# Shaping a minibinder against a clostridial helix-turn-helix protein

The surface covered by this binder was a patch of helices and adjoining loops on a helix-turn-helix protein from Clostridium sp. KNHs216. The binder, 83 residues long, faced it with its first and third helices. All structures and outcomes described here were model predictions, not experimental findings.

Target sequence: MGNNSFIRIPYGGENAIMQKATKAGDNVYYLARMKAAEYNDQLNSREGAAQIVCIERTRLANIELGNINPYPEEVNLMANIYNAPELVNYYCSSQCPLGCGRVDRLSPRNLESAALKIGRLTRHIDEIAQVVSDIAEDGQITQEERPAFEESMKQLLALKTSIEELLLVAEHT

Starting binder: SEKRRLFARFMRAAEQFAAVQQMEDPEERRRAMEGLLKRIRAFIREAREYLRETGVGTRRVRSKLAFMELIERYLERELEEEQ

In silico complex, binder last:
């Protein structure tokens, strides 16, 4: 439950989505708090963090242990207070009923990895664009065209994800 | 830098908002909400100016701006209801 929500969203009863508990050390919300604590000592403890993210301490502990999922407004608060935009992608891709299966999970490792991946994919962008243009000319995909179309879509999706990962890494420069 | 100053201003406003939510005295709380609203409006103006002039690396500033716009609307409603 989102006690002390600064936005007067009705506390709509307990919607504990049953998930297996995870160790706090692996939980993205915990890791984001600990990283933020390097620059804001109030965040070193759950007691201090609870006061500023406006999430009751026991609830925050359960979120960080993976016993419950946060509400979207709590994710928004944590992402902004911890300066960790990756929490929004994690929630939307992995915990939100609307985003699961629709929003890809990003894995922003480092600038070099992101740049190499984009470099590889963009070397053939003209070829991908040509395949898509040829197939889309009449708005229909024949059985003969389907394998090439599917490969091009796969490559475009990989490029989309790589671009998003690079842009996320760029937030830290 | 201007980005770091915006983040520092955001954190001060967020801390004030958290403190306001814990106040029990209605008159003290109301005065704090009025002061906070003024600070939030200043942040919103500054963040919008930054975003008008900056094209990349703006996701965190956009997120913080949207967040403060939510708090602005909340405070405006609270202050109207208490009158």
């Amino acid at each position: 439950m989102g006690n002390n929500s600064f936005i007067r969203i009705p506390y709509g009863g307990e919607n504990a989505i049953m998930q297996k508990a995870t160790k706090a050390g692996d939980n993205v919300y915990y890791l984001a708090r600990m990283k933020a604590a390097e620059y804001n000592d109030q965040l070193n403890s759950r007691e201090g963090a609870a006061q500023i993210v406006c999430i009751e301490r026991t609830r925050l502990a359960n979120i960080e242990l993976g016993n419950i999922n946060p509400y979207p407004e709590e994710v928004n608060l944590m992402a902004n207070i911890y300066n960790a935009p990756e929490l929004v992608n994690y929630y939307c891709s992995s915990q939100c009923p609307l985003g699961c299966g629709r929003v890809d999970r990003l894995s922003p490792r480092n600038l070099e990895s992101a740049a190499l991946k984009i470099g590889r994919l963009t070397r053939h962008i003209d070829e991908i664009a040509q395949v898509v243009s040829d197939i889309a000319e009449d708005g229909q995909i024949t059985q003969e065209e389907r394998p090439a179309f599917e490969e091009s879509m796969k490559q475009l999706l990989a490029l989309k994800t790589s671009i998003e990962e690079l842009l996320l890494v760029a937030e830290h420069t | 830098s201007e980005k770091r100053r915006l983040f520092a201003r955001f954190m001060r406003a967020a801390e004030q908002f958290a403190a306001v939510q814990q106040m029990e005295d209605p008159e003290e709380r109301r005065r704090a909400m009025e002061g906070l609203l003024k600070r939030i409006r200043a942040f919103i103006r500054e963040a919008r100016e930054y975003l008008r002039e900056t094209g990349v690396g703006t996701r965190r500033v956009r997120s913080k701006l949207a967040f403060m716009e939510l708090i602005e609307r909340y405070l405006e409603r609270e202050l109207e209801e208490e009158q």

Each variant was compared with the baseline, the best design up to that point. Mutated residues belonged to the binder, and the partners they touched belonged to the target.

## 1. Positions 4, 59 and 64

This variant had lysine in place of Arg4, threonine in place of Arg59 and glutamine in place of Lys64. Arg4 had no lasting partner, Arg59 lay against Pro85 and Glu171, and Lys64 hydrogen-bonded to Asn80 and Asn83. With these mutations, predicted binding was poorer. The variant could not be placed reliably on the target, leaving the cause open.

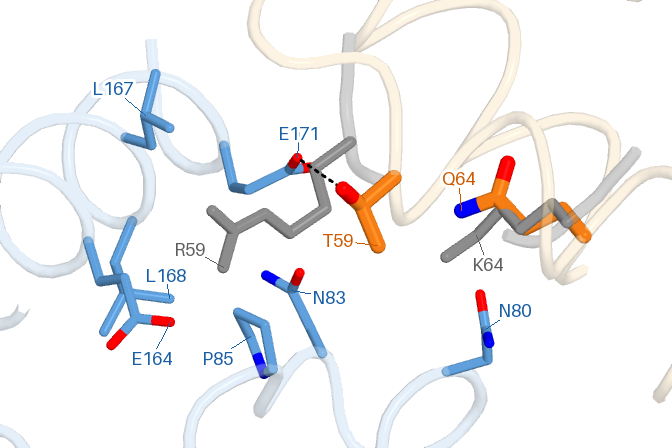
Threonine in place of Arg59 and glutamine in place of Lys64 near target Asn80, Asn83 and Glu171, with old side chains gray, new ones orange and target residues blue. In every panel, a dashed line is a polar contact in that particular model; the description keeps to bonds found in a majority of the models.

## 2. Positions 4, 7 and 67

Lysine went in place of Arg4, tyrosine in place of Phe7 and histidine in place of Phe67. Arg4 lacked a partner, Phe7 touched Asn83 and Phe67 touched Leu77. The predicted effect was much stronger binding, and this became the baseline.

Lys4 stayed free, and Tyr7 only grazed the target. His67 kept Leu77, reached Ile81 and hydrogen-bonded to Asn80. A ring with polar nitrogens plausibly suited this partly greasy, partly polar site, although its contribution was not isolated.

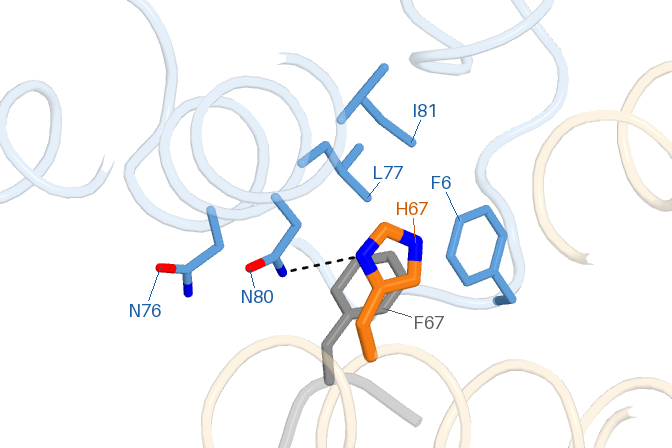
Histidine in place of Phe67, beside target Leu77, Asn80 and Ile81.

## 3. Positions 60, 70 and 71

Here tyrosine stood in place of Arg60, phenylalanine in place of Leu70 and leucine in place of Ile71. Arg60 had touched Asn83 and Pro85 and bonded to Glu171, Leu70 had brushed Phe6 and Ile7, and Ile71 had rested against Phe6. The binding prediction was a loss. Tyr60 merely skimmed Glu171 and the other new residues found no partner, suggesting a looser fit along helix 3.

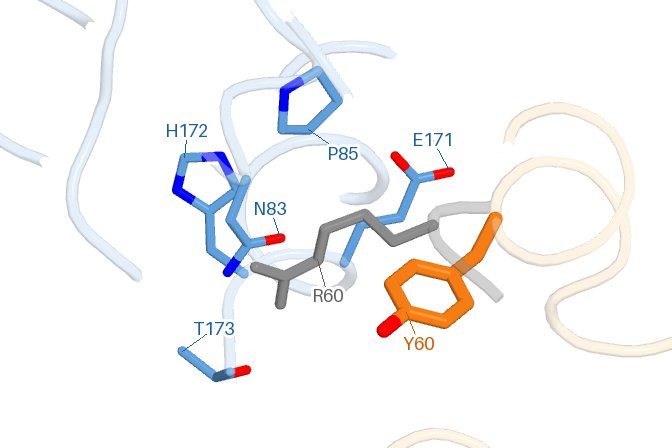
Tyrosine in place of Arg60, near target Asn83, Pro85 and Glu171.

## 4. Positions 15, 17 and 60

The mutations were methionine in place of Glu15, serine in place of Phe17 and alanine in place of Arg60. Glu15 had hydrogen-bonded to Asn40, Phe17 had covered Phe6 and Cys54, and Arg60 had met Asn83, Pro85 and Glu171. Once introduced, they impaired predicted binding. Met15 found Ile52, but Ser17 lost contact and Ala60 kept only a backbone bond to Glu171. The smaller side chains probably buried too little surface.

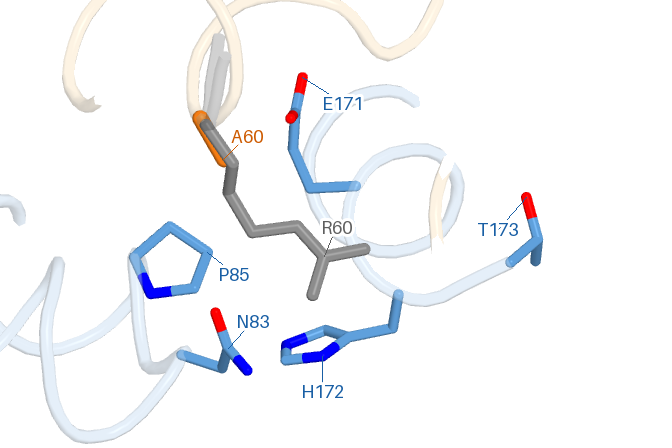
Alanine in place of Arg60, near target Asn83, Pro85 and Glu171.

## 5. Positions 22, 63 and 64

This variant carried aspartate in place of Gln22, tyrosine in place of Ser63 and arginine in place of Lys64. Gln22 had grazed Gln51, while Ser63 and Lys64 had bonded to Asn80, the lysine also to Asn83. With these mutations, binding was expected to be far poorer. No dependable arrangement emerged; larger side chains may have crowded target Asn80.

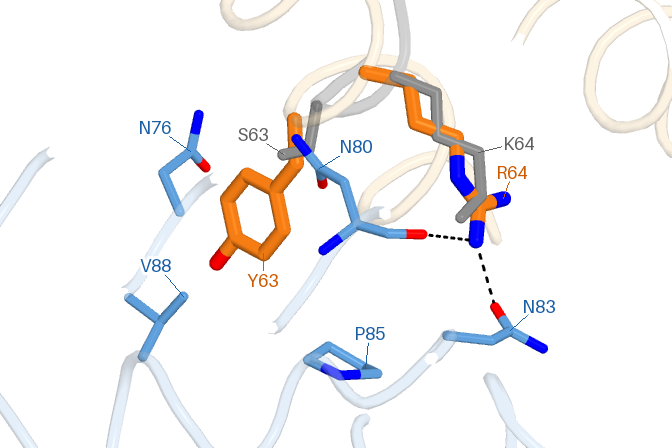
Tyrosine in place of Ser63 and arginine in place of Lys64, near target Asn76, Asn80 and Asn83.

## 6. Positions 17, 18 and 21

Tyrosine went in place of Phe17, isoleucine in place of Ala18 and methionine in place of Gln21. The originals had touched Phe6 and Cys54, Gln51, and Asn3, respectively. The computed effect was much weaker binding. The complex could not be modelled with confidence, so added bulk and the loss of hydrogen bonding to target Asn3 remained only possible causes.

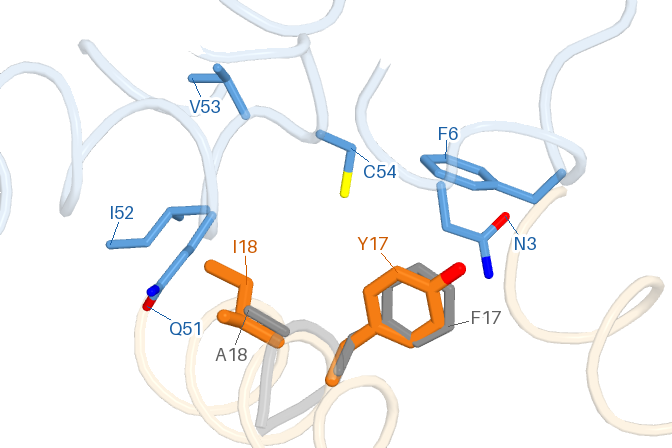
Tyrosine in place of Phe17 and isoleucine in place of Ala18, overlaid on the baseline's pose near target Phe6, Gln51 and Cys54.

## 7. Position 22

The sole mutation was arginine in place of Gln22, which had lightly touched Gln51. The binding prediction was a large loss. Arg22 still grazed Gln51, while binder Ala18 left Gln51 and binder His67 left Ile81. These modest shifts did not explain the size of the drop.

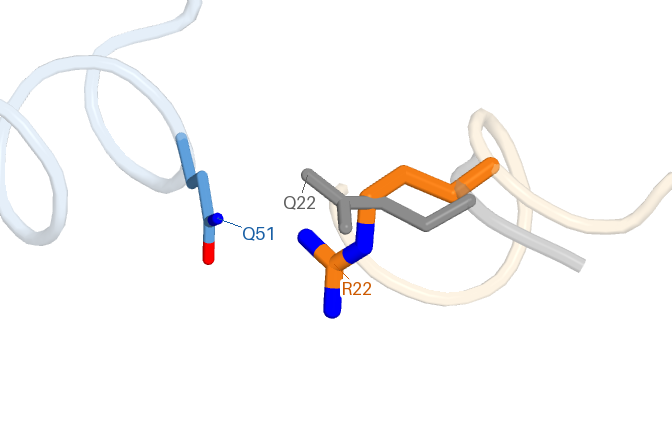
Arginine in place of Gln22, beside target Gln51.

## 8. Positions 59, 67 and 71

Here lysine stood in place of Arg59, phenylalanine in place of His67 and tyrosine in place of Ile71. Arg59 had met Glu171, His67 had spanned Leu77, Asn80 and Ile81, and Ile71 had touched Phe6. Together the mutations severely impaired predicted binding, and no trustworthy placement was found. Phenylalanine could not supply histidine's hydrogen bond to Asn80, which may have contributed.

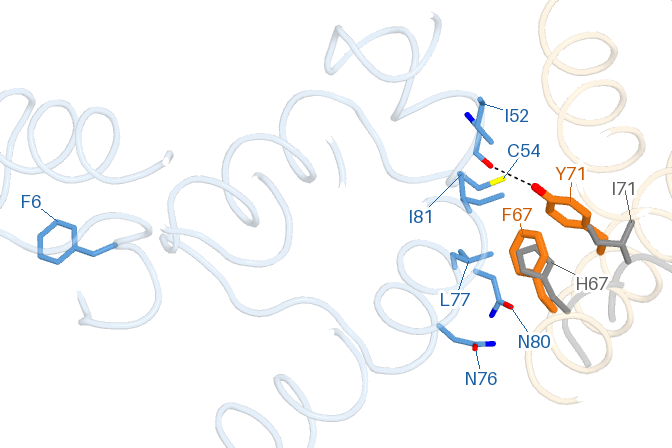
Phenylalanine in place of His67 and tyrosine in place of Ile71, near target Phe6, Leu77, Asn80 and Ile81.

## 9. Positions 4, 57 and 67

The variant had arginine in place of Lys4, leucine in place of Gly57 and glutamine in place of His67. Lys4 had been free, Gly57 had skimmed Glu171, and His67 had spanned Leu77, Asn80 and Ile81. With these mutations, predicted binding was far poorer.

Arg4 stayed free and Leu57 reached Ala170. Gln67 kept Leu77 and the Asn80 bond but lost Ile81, so that bond alone seemed insufficient. Removing a flexible glycine may also have strained the binder's loop.

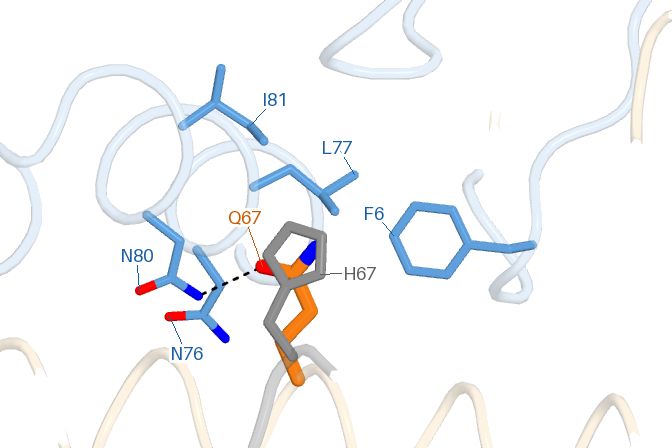
Glutamine in place of His67, beside target Leu77, Asn80 and Ile81.

## 10. Position 60

Leucine went in place of Arg60, which had lain against Asn83 and Pro85 and bonded to Glu171. The predicted effect was stronger binding, giving a new baseline.

Leu60 kept Asn83 and the backbone bond to Glu171, while binder Lys3 and Tyr7 gained bonds to the target backbone at Ala170 and Glu171. The arginine's charge was apparently dispensable. A medium-sized aliphatic side chain may have fitted better than tiny alanine or bulky tyrosine, though those had come with other mutations.

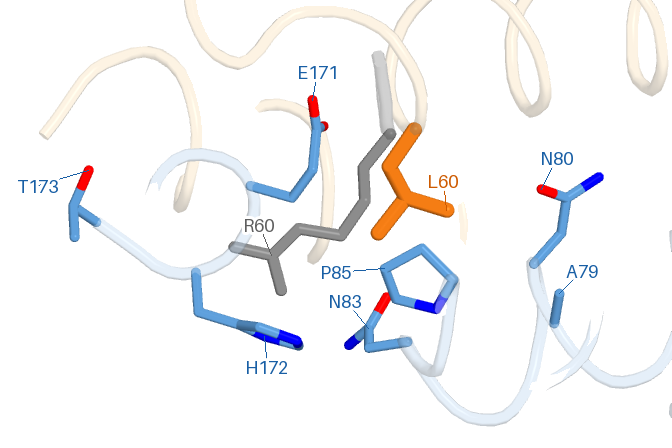
Leucine in place of Arg60, near target Asn83, Pro85 and Glu171.

## 11. Positions 21, 58 and 71

The mutations were arginine in place of Gln21, valine in place of Thr58 and valine in place of Ile71. In this baseline only Thr58 had a persistent contact, a backbone bond to Glu171. The binding prediction was a gain, and all three were carried forward.

Arg21 lay along Cys54 and bonded to the backbones of Asn3 and Gln51, as its length and hydrogen-bond donors allowed. Val58 preserved the backbone bond, and Val71 touched Phe6. The credit could not be divided.

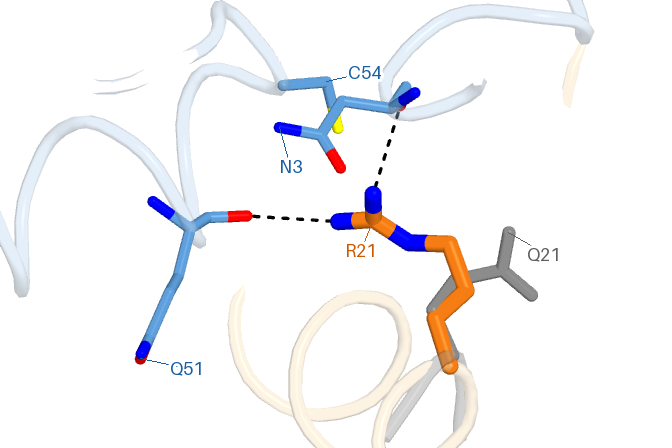
Arginine in place of Gln21, beside target Asn3, Gln51 and Cys54.

## 12. Positions 54, 55 and 59

Valine went in place of Thr54, serine in place of Gly55 and threonine in place of Arg59. Only Arg59 had engaged the target, through a salt bridge to Glu164 and a backbone bond to Glu171. Once introduced, the mutations impaired predicted binding. Thr59 bonded to Glu171, but the salt bridge vanished and binder Phe17 left Phe6 and Cys54. Either loss could have mattered.

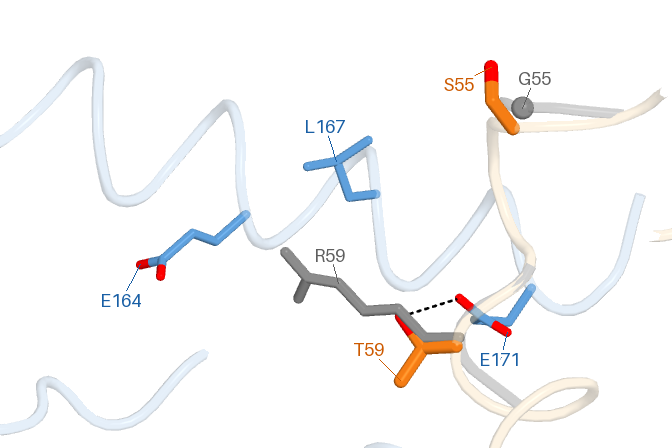
Serine in place of Gly55 and threonine in place of Arg59, near target Glu164 and Glu171.

## 13. Positions 15, 22 and 64

This variant had isoleucine in place of Glu15, arginine in place of Gln22 and glutamine in place of Lys64. The originals had hydrogen-bonded to Asn40, Gln51, and Asn80 and Asn83, respectively. With these mutations, predicted binding was comparable, and the baseline stood.

Ile15 touched Gln42, Arg22 touched Gln51, and Gln64 reproduced lysine's contacts. The earlier penalty for Arg22 therefore appeared to depend on the rest of the binder.

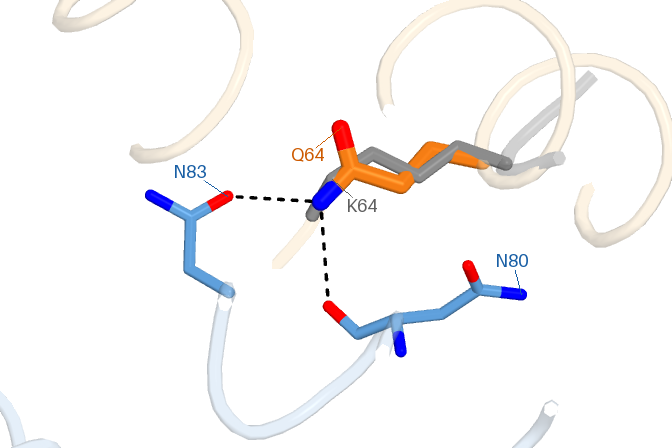
Glutamine in place of Lys64, beside target Asn80 and Asn83.

## 14. Position 17

Glutamine went in place of Phe17, which had covered Phe6 and Cys54. The computed effect was weaker binding. Gln17 held neither partner, and nearby binder residues Ala18 and Arg21 lost contacts too. This nonpolar patch apparently preferred a nonpolar ring, consistent with the serine and tyrosine variants.

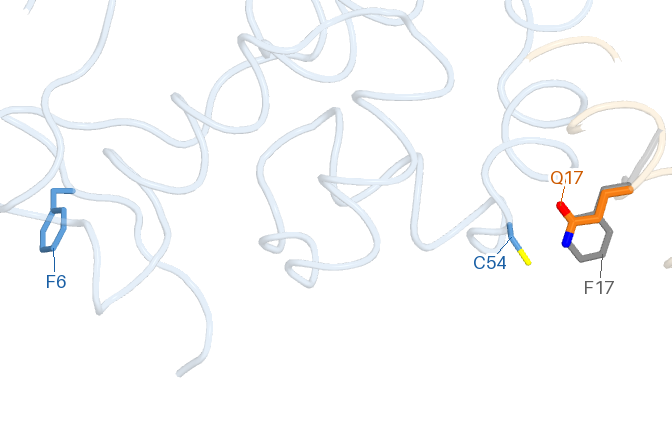
Glutamine in place of Phe17, near target Phe6 and Cys54.

## 15. Positions 33, 61 and 64

Here phenylalanine stood in place of Met33, leucine in place of Val61 and glutamine in place of Lys64. Only Lys64 had touched the target, at Asn80 and Asn83. The binding prediction was essentially no change, so the baseline remained. Phe33 stayed off the interface and Leu61 brushed Glu171. Gln64 again kept lysine's bonds, suggesting that hydrogen bonding mattered more than charge there.

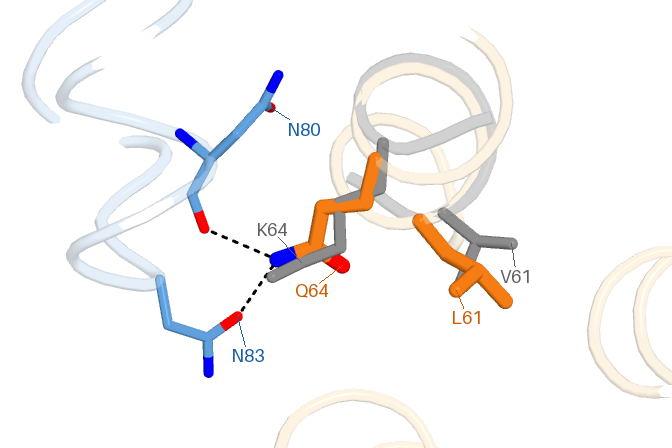
Leucine in place of Val61 and glutamine in place of Lys64, near target Asn80 and Asn83.

## 16. Positions 15, 22 and 59

The mutations were isoleucine in place of Glu15, arginine in place of Gln22 and threonine in place of Arg59. The originals had bonded to Asn40, Gln51, and Glu164 and Glu171, respectively. Once introduced, they impaired predicted binding.

Ile15 met Gln42 and Ile52, Arg22 bonded to Gln51, and Thr59 held Glu171 but not Glu164. Because variant 13 had tolerated the first two mutations alongside Gln64, the lost salt bridge was a reasonable suspect.

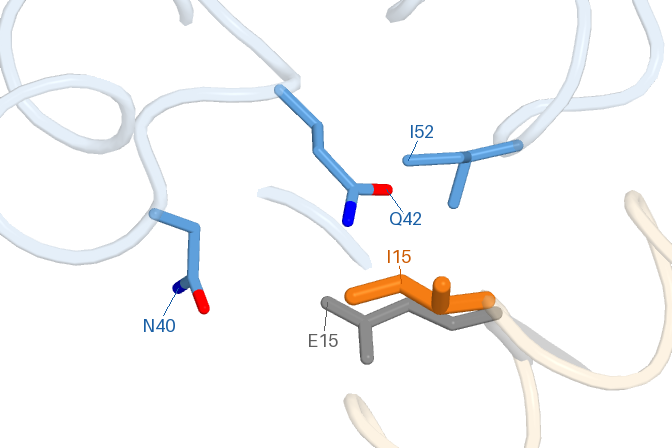
Isoleucine in place of Glu15, near target Asn40, Gln42 and Ile52.

## What the target favored

The best design was variant 11, which retained the mutations of variants 2 and 10. Its interface was modelled with confidence, and its predicted binding far exceeded that of the starting binder.

Final binder: SEKKRLYARFMRAAEQFAAVRQMEDPEERRRAMEGLLKRIRAFIREAREYLRETGVGVRLVRSKLAHMELVERYLERELEEEQ

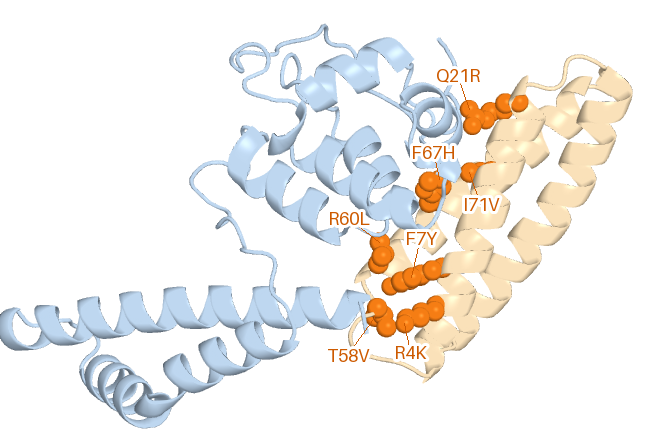
The final complex, with the target pale blue, the binder pale orange and side chains differing from the start as orange spheres.

On binder helix 1, the predictions favored phenylalanine at 17 over target Phe6 and Cys54, the clearest isolated case for a nonpolar contact. The best design also had long, hydrogen-bonding Arg21 reaching the target backbone, with Phe10, Met11 and small Ala18 covering target Ile52 and Ile81.

On helix 3, they favored medium-sized, aliphatic leucine at 60 against target Asn83. Target Asn80 was surrounded by hydrogen-bonding side chains: small Ser63, lysine or glutamine at 64, and His67, whose ring also covered target Leu77 and Ile81. Binder residues 58 to 60 held target Glu171 through their backbone, while positively charged Arg59 paired with target Glu164.

The predictions argued against polar replacements for binder Phe17 and, depending on context, arginine at 22. With less certainty, because the mutations came in groups, they also disfavored replacing Arg59 or His67 and putting bulky aromatic rings at 60, 63 or 71.